# Design review: a minibinder against a cupin type-2 domain-containing protein

The target was a cupin type-2 domain-containing protein from the PVC group.

Target sequence: MKNKFLLIGLFAATSLFSEETWVHPHDDMKQYSMHGNFQKGLATKSMGAKEFEVWRASIAVGSKTPLHVHETEEVFIVLKGKIHAVVGDQEFDCIAPATLICPANIPHQLINIGDEPTDQILVLGVDSKIHNMNGDEMKLPWRE

Starting binder: LPDFTPSERRGIKAHVRIDDLIKAGELPEARRLARELAKEPGMAVFAERLLKMADQTEREMAAQ

The predicted pose of the binder on its target:
């Protein structure tokens, strides 16, 4: 005869596996690095975000992002450091604390021009595809 | 300190203009400039995307 407690245990374990988590402690988040760019996915599609993603990023001293486009608007909230921003055919400095709004589909590049790592929060559309000059859509590990 | 070549800077400027033309519905000129942009080194991916955006804009205009 099958044990009723075993079935109850299976339901409890199954329920825990299927529950959505609304609170995401930052200590559990993996940091990824790519050529002096450090990224964490704070709220992503794979974490259950429905409308926008939020990332935390840092650019090491002397480092820069590739030139790239986002299919949606991207907002940078710069908390620390000095960033030289190329946004389309314009350039300007973004010195913390500051907000930078990059229009959808306009090429942009961020360059750390300070003497410390930058610290910024990024907001973009959850379905935003991102392309650099080299090929197809960039696959970014902190989104997956 | 961006390290773009003069050719790359011209390509980026053309990209911005093409995006403006698409948003304004000036699709024949946008496509013409995007096809020229595709010939620039490092700009082919961006130019292809702009052509797809022009096609999508044309479909949306036709549906109105």
């Amino acid at each position: 005869m099958k044990n009723k407690f075993l079935l109850i245990g299976l339901f409890a374990a199954t329920s825990l596996f299927s529950e959505e988590t609304w609170v995401h402690p930052h200590d559990d988040m993996k940091q990824y690095s790519m050529h002096g760019n450090f990224q964490k996915g704070l709220a992503t599609k794979s974490m259950g975000a429905k409308e926008f993603e939020v990332w935390r990023a840092s650019i090491a001293v002397g480092s820069k992002t590739p030139l790239h486009v986002h299919e949606t608007e991207e907002v940078f909230i710069v908390l620390k450091g000095k960033i030289h921003a190329v946004v389309g055919d314009q350039e300007f400095d973004c010195i913390a604390p500051a907000t930078l709004i990059c229009p959808a589909n306009i090429p942009h590049q961020l360059i750390n021009i300070g003497d410390e790592p930058t610290d910024q929060i990024l907001v973009l559309g959850v379905d935003s595809k991102i392309h650099n000059m080299n090929g197809d859509e960039m696959k970014l590990p902190w989104r997956e | 300190l961006p390290d773009f070549t003069p050719s790359e800077r011209r390509g980026i400027k053309a990209h911005v203009r093409i995006d403006d033309l698409i948003k304004a519905g000036e699709l024949p000129e946008a496509r013409r400039l995007a096809r020229e942009l595709a010939k620039e080194p490092g700009m082919a991916v961006f130019a292809e995307r702009l052509l797809k955006m022009a096609d999508q804009t044309e479909r949306e205009m036709a549906a109105q």

All structures and binding outcomes here were computational predictions, and none was measured.

## 1. F4->N

If I had to sum up the prediction for the binder mutation F4->N in a word, it would be worse. F4, in the binder's N-terminal loop, had rested against target L67, V86 and Q109. With asparagine there, the binder could not be placed reliably, probably because a small polar amide was a poor partner for leucine and valine. The starting binder remained the template, the best design so far and the basis for the next mutation.

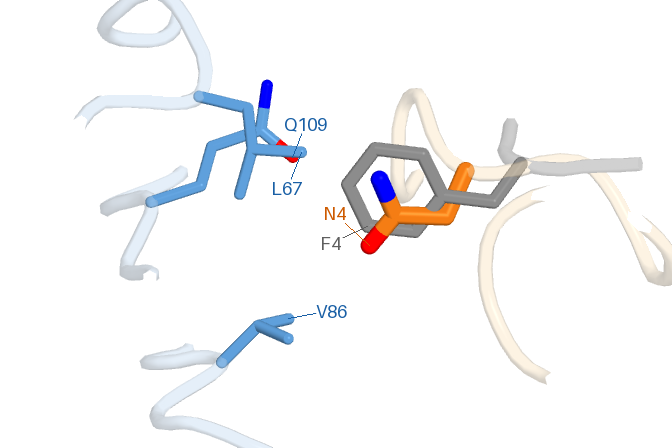
F4->N, with the old side chain in gray, the new one in orange, and target L67, V86 and Q109 in blue. Dashes in these pictures mark polar contacts in a single prediction; the text goes by what most predictions agree on, which may be fewer bonds.

## 2. R49->M

After R49->M, the predicted affinity for the target was higher. In helix 3 of the binder, R49 had lain against target V69 and H131, formed a salt bridge with E71, and hydrogen-bonded to N105 and H131. Methionine gave up those polar bonds and settled against V69 and N105. Elsewhere, binder L1 picked up target H84, while binder V45 lost target H131.

Burying a charge means stripping away its water, and arginine's bonds may not have repaid that cost. M49 was carried forward into the template.

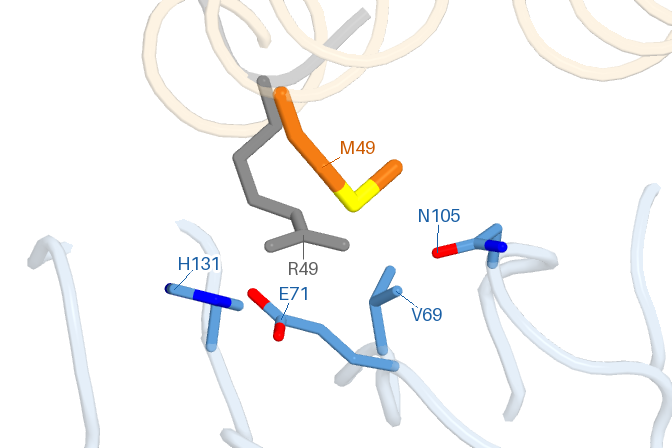
R49->M beside target V69, E71, N105 and H131.

## 3. K13->S

My read on K13->S was a large predicted loss in affinity. K13, in helix 1, had leaned on target D89, and the serine design had no dependable binding mode. Although no salt bridge had been modelled, a long, positive side chain may have suited that acidic neighbor. Serine also tends to support helices poorly. The template kept K13.

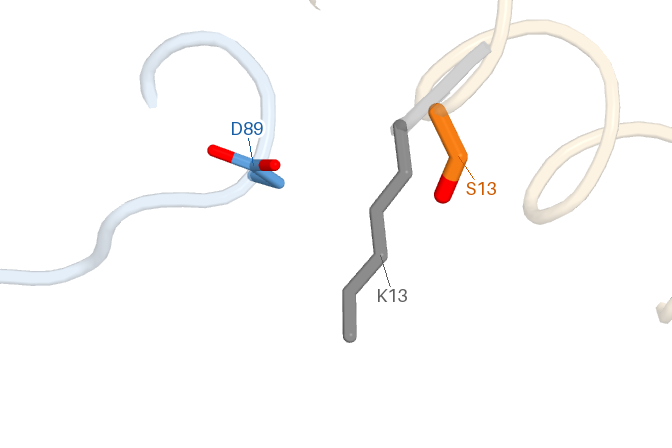
K13->S next to target D89.

## 4. M53->S

In a word, the forecast for M53->S was worse. M53, in helix 3, had sat against target N105, which serine only grazed. Contacts appeared elsewhere, with binder V16, M43 and V45 meeting target D89, M133 and H131 respectively, but they did not make up the difference. Serine may have been too small or too weak a helix former here, and it was not kept.

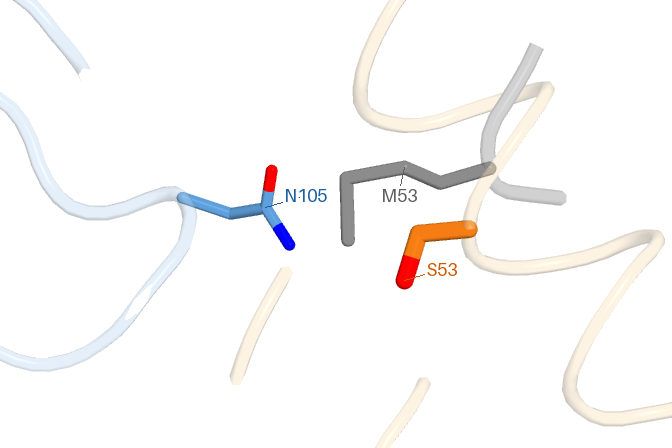
M53->S next to target N105.

## 5. H15->N

After H15->N, the expected affinity was much lower. H15, in helix 1, had hydrogen-bonded to the backbone of target N105 and pressed against P107. The asparagine design yielded no trustworthy complex. Asparagine can form hydrogen bonds too, so the likelier problem was that a shorter, strongly polar side chain covered the proline ring poorly. The template was unchanged.

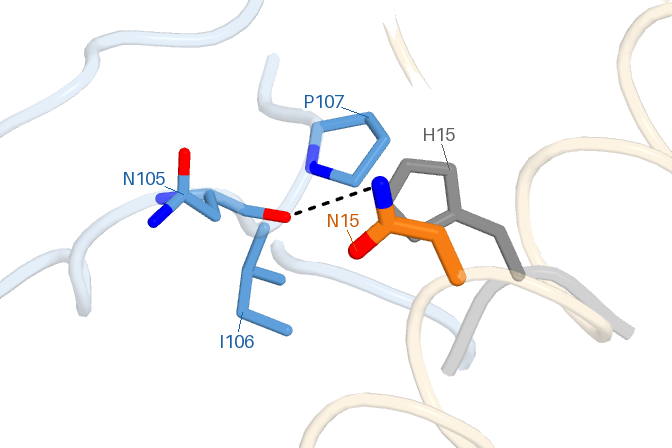
H15->N with target N105, I106 and P107.

## 6. F46->L

I read F46->L as a steep drop in predicted affinity. From helix 3, F46 had reached target L67, V69, P107, N132 and M133, bridging separate loops across a largely nonpolar patch. With leucine, the binder's position became uncertain. Hydrophobicity alone was apparently insufficient without the breadth of the ring, and F46 stayed.

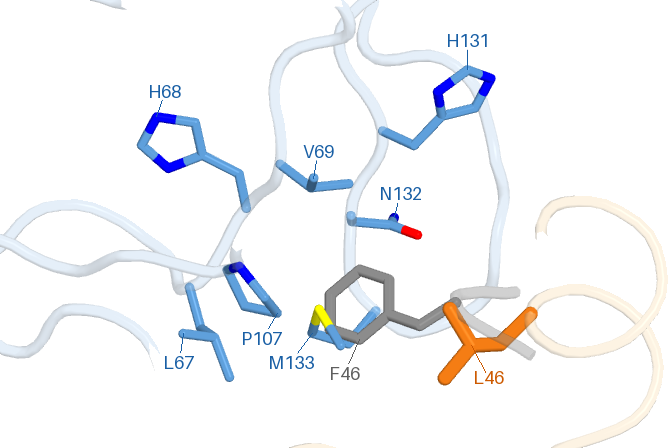
F46->L among target L67, H68, V69, P107, H131, N132 and M133.

## 7. D19->S

Summed up briefly, the computed outcome of D19->S was far worse. D19, in helix 1, had rested on target I106, and no reliable arrangement emerged with serine. An aspartate touching an isoleucine did not readily explain so large an effect. The template retained D19.

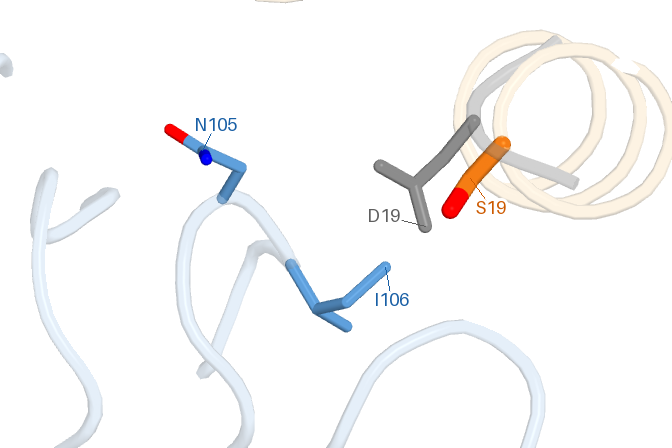
D19->S beside target N105 and I106.

## 8. L1->W

After L1->W, the modelled affinity fell sharply. L1, at the tip of the N-terminal loop, had lain against target H84. Tryptophan left the binder without a well-defined placement. Its large, rigid ring may have fitted badly there, though the contacts did not establish a cause. The mutation was dropped.

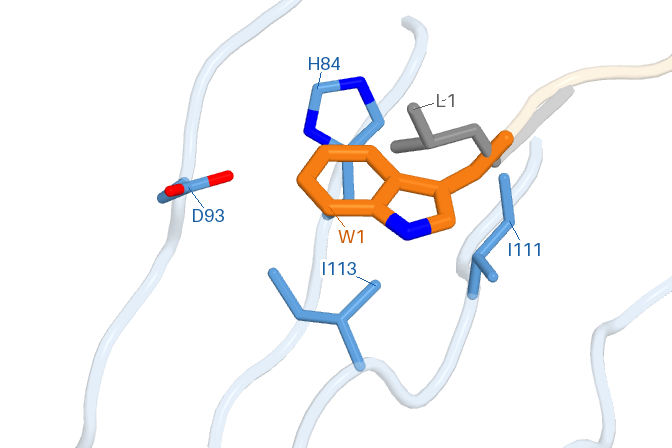
L1->W with target H84, D93, I111 and I113.

## 9. F46->I

My reading of F46->I was a large loss in expected affinity. Where phenylalanine had spanned the target patch around L67, V69, P107 and M133, isoleucine gave no convincing bound structure. It branches close to the backbone and, like leucine, lacks a flat aromatic face, which again suggested that shape mattered. The template kept F46.

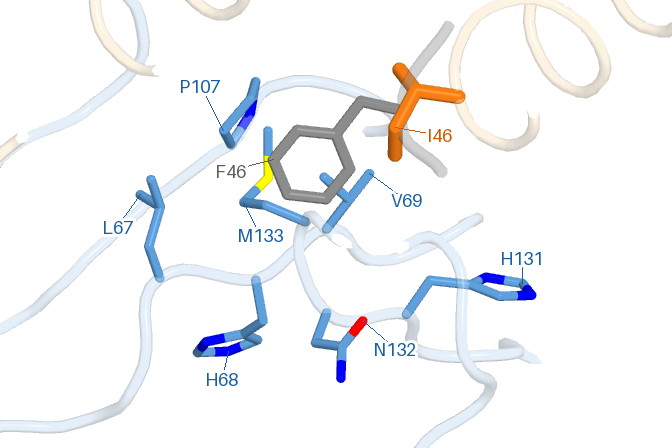
F46->I among target L67, H68, V69, P107, H131, N132 and M133.

## 10. F46->N

If I had to sum up F46->N, I would call the prediction much worse. The complex could no longer be modelled with confidence. Asparagine removed both the ring and the nonpolar character that had presumably suited target L67, V69, P107 and M133. This design was also set aside.

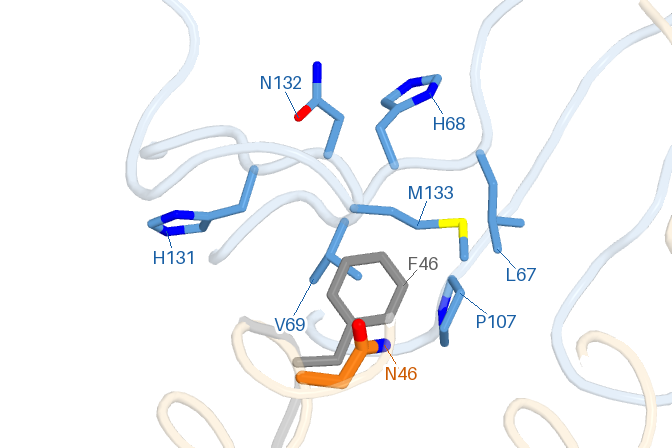
F46->N, with the variant laid onto the earlier design's pose, among target L67, H68, V69, P107, H131, N132 and M133.

## 11. P2->N

After P2->N, the computed affinity was lower. P2, in the N-terminal loop, had nestled against H84, V86 and I111 on the target's strands, whereas asparagine merely brushed target Q109. Proline probably offered both a compact nonpolar surface and a restraint on the loop's flexibility. It stayed in the template.

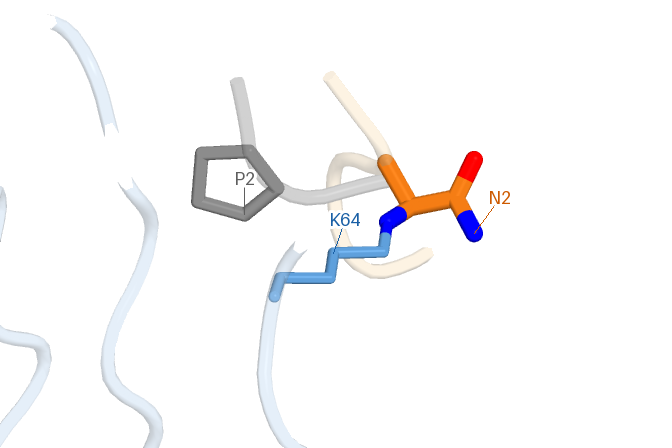
P2->N, with the old binder laid onto the new pose and target K64 drawn.

## 12. F4->M

My read on F4->M was a heavy loss in predicted affinity. Phenylalanine's fit against target L67, V86 and Q109 gave way to an uncertain placement of the binder. Since flexible, nonpolar methionine had lost out as well as polar asparagine, the site seemed to prefer a rigid aromatic ring. F4 was retained.

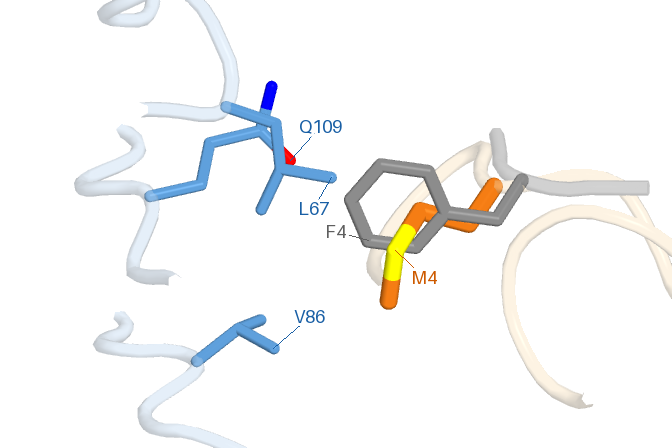
F4->M beside target L67, V86 and Q109.

## 13. E48->K

In a word, the prediction for E48->K was better. E48, in helix 3, had made no consistent contact with the target, and lysine only just reached target D136. Swapping a negative charge for a positive one near an aspartate may have improved the electrostatics, which can act without close packing. K48 joined M49 in the template.

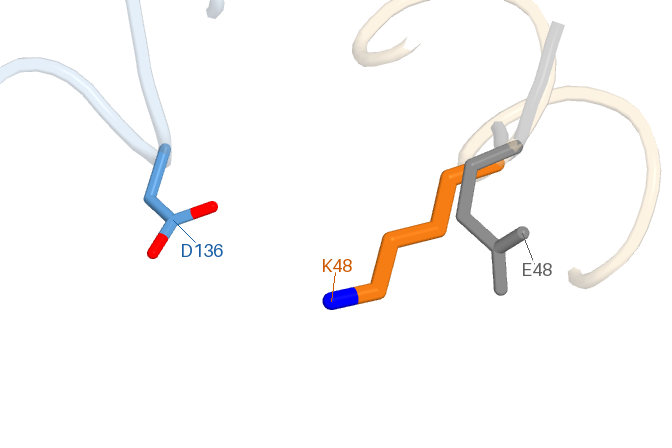
E48->K near target D136.

## 14. H15->M

After H15->M, the modelled affinity was higher. Methionine surrendered the hydrogen bond to the backbone of target N105, kept the contact with P107 and added V69. Set beside H15->N, this suggested that reach and nonpolar surface mattered more here than hydrogen bonding.

The surrounding interface shifted too. Binder E8 gained target L67, and binder I12 gained target P107. Binder P2 traded target H84 and I111 for E91, while binder D3 lost its salt bridge to target K64. The benefit may therefore have come partly from this wider adjustment. M15 was carried forward.

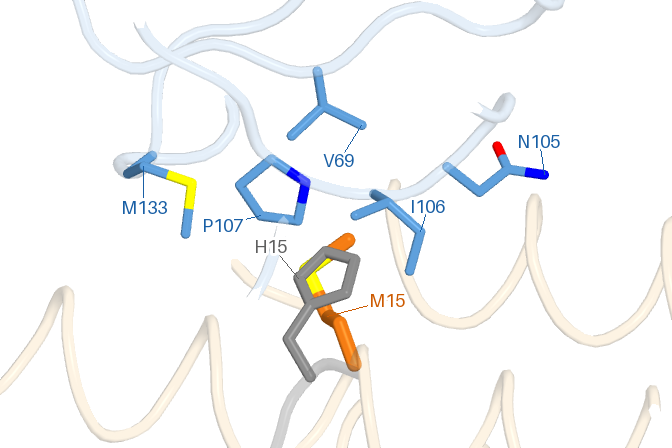
H15->M with target V69, N105, I106, P107 and M133.

## 15. E8->A

I read E8->A as a large decline in expected affinity. E8, in helix 1, had stretched along target L67 and M133, but alanine kept only a faint touch on M133. Binder I12 gained target D89, and binder P2 lost target E91. Glutamate's methylene groups had probably supplied packing that alanine was too short to replace. The template kept E8.

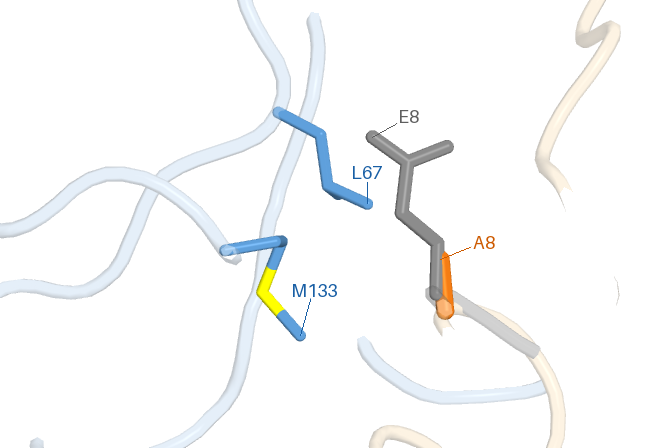
E8->A beside target L67 and M133.

## 16. M53->H

My one-word summary of the prediction for M53->H was better. By this stage, M53 in helix 3 only skimmed target N105, and histidine did the same, so the contacts did not explain the gain. A side chain larger than serine but more polar than methionine may have suited this edge of the interface. H53 entered the template.

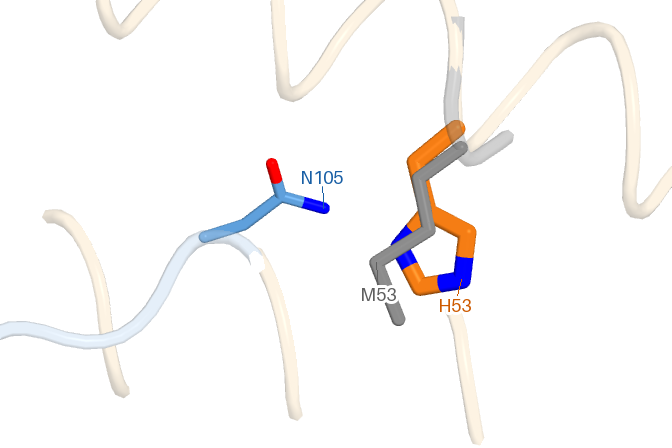
M53->H next to target N105.

## 17. F46->Y

After F46->Y, the predicted affinity was far lower. In the template, F46 had contacted target V69, H131, M133 and G135, of which tyrosine held only M133. New contacts from binder V16 to target I106 and from binder M49 to target V69 did not compensate. The added hydroxyl may have lacked room or a polar partner, displacing the ring. F46 was kept.

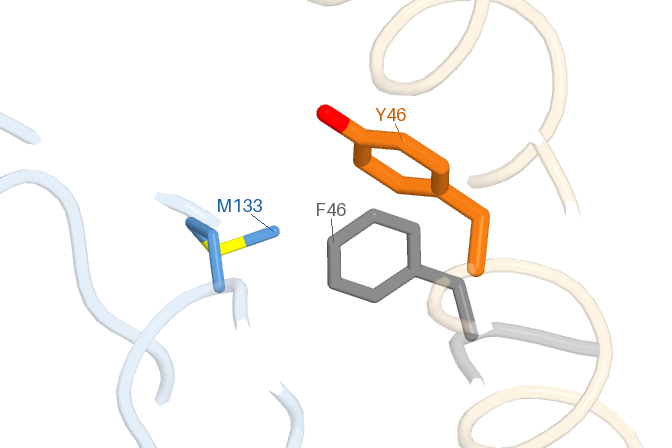
F46->Y, with the old binder laid onto the new pose and target M133 drawn.

## The best design

Design 16 was the best overall, combining H15->M, E48->K, R49->M and M53->H. It was predicted to bind far better than the starting binder, and its interface was modelled with confidence.

Final binder: LPDFTPSERRGIKAMVRIDDLIKAGELPEARRLARELAKEPGMAVFAKMLLKHADQTEREMAAQ

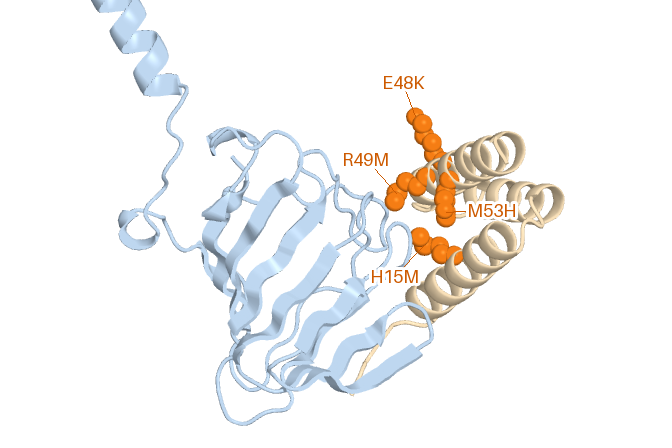
The whole final complex, with the target in pale blue, the binder in pale orange, and the side chains that differ from the start as orange spheres.

## What this target wants from a binder

The predictions favored closely fitted nonpolar side chains over the target's L67, V69, V86, P107 and M133. Phenylalanine was preferred at binder position 46, where leucine, isoleucine, asparagine and tyrosine all fared far worse, and at position 4, where asparagine and methionine both lost ground. Binder L1 and P2 extended the final interface onto the target's strands. Binder I12, V16 and V45 also made contact, but were never varied.

Methionine was favored at binder position 15, against target V69 and P107, and at position 49, against target E71 and N105, even though both replaced residues with modelled polar bonds. At the margins, the predictions preferred lysine at binder position 48, near target D136, and histidine at position 53, near target N105.

The predictions argued against enlarging binder L1 to tryptophan, replacing P2 or H15 with asparagine, or trimming E8, K13, D19 or M53 to a small side chain. Charged residues appeared to matter even where they formed no salt bridge. Overall, the favored binder kept both phenylalanines, placed long nonpolar side chains at positions 15 and 49, and retained the charged contact residues along helix 1.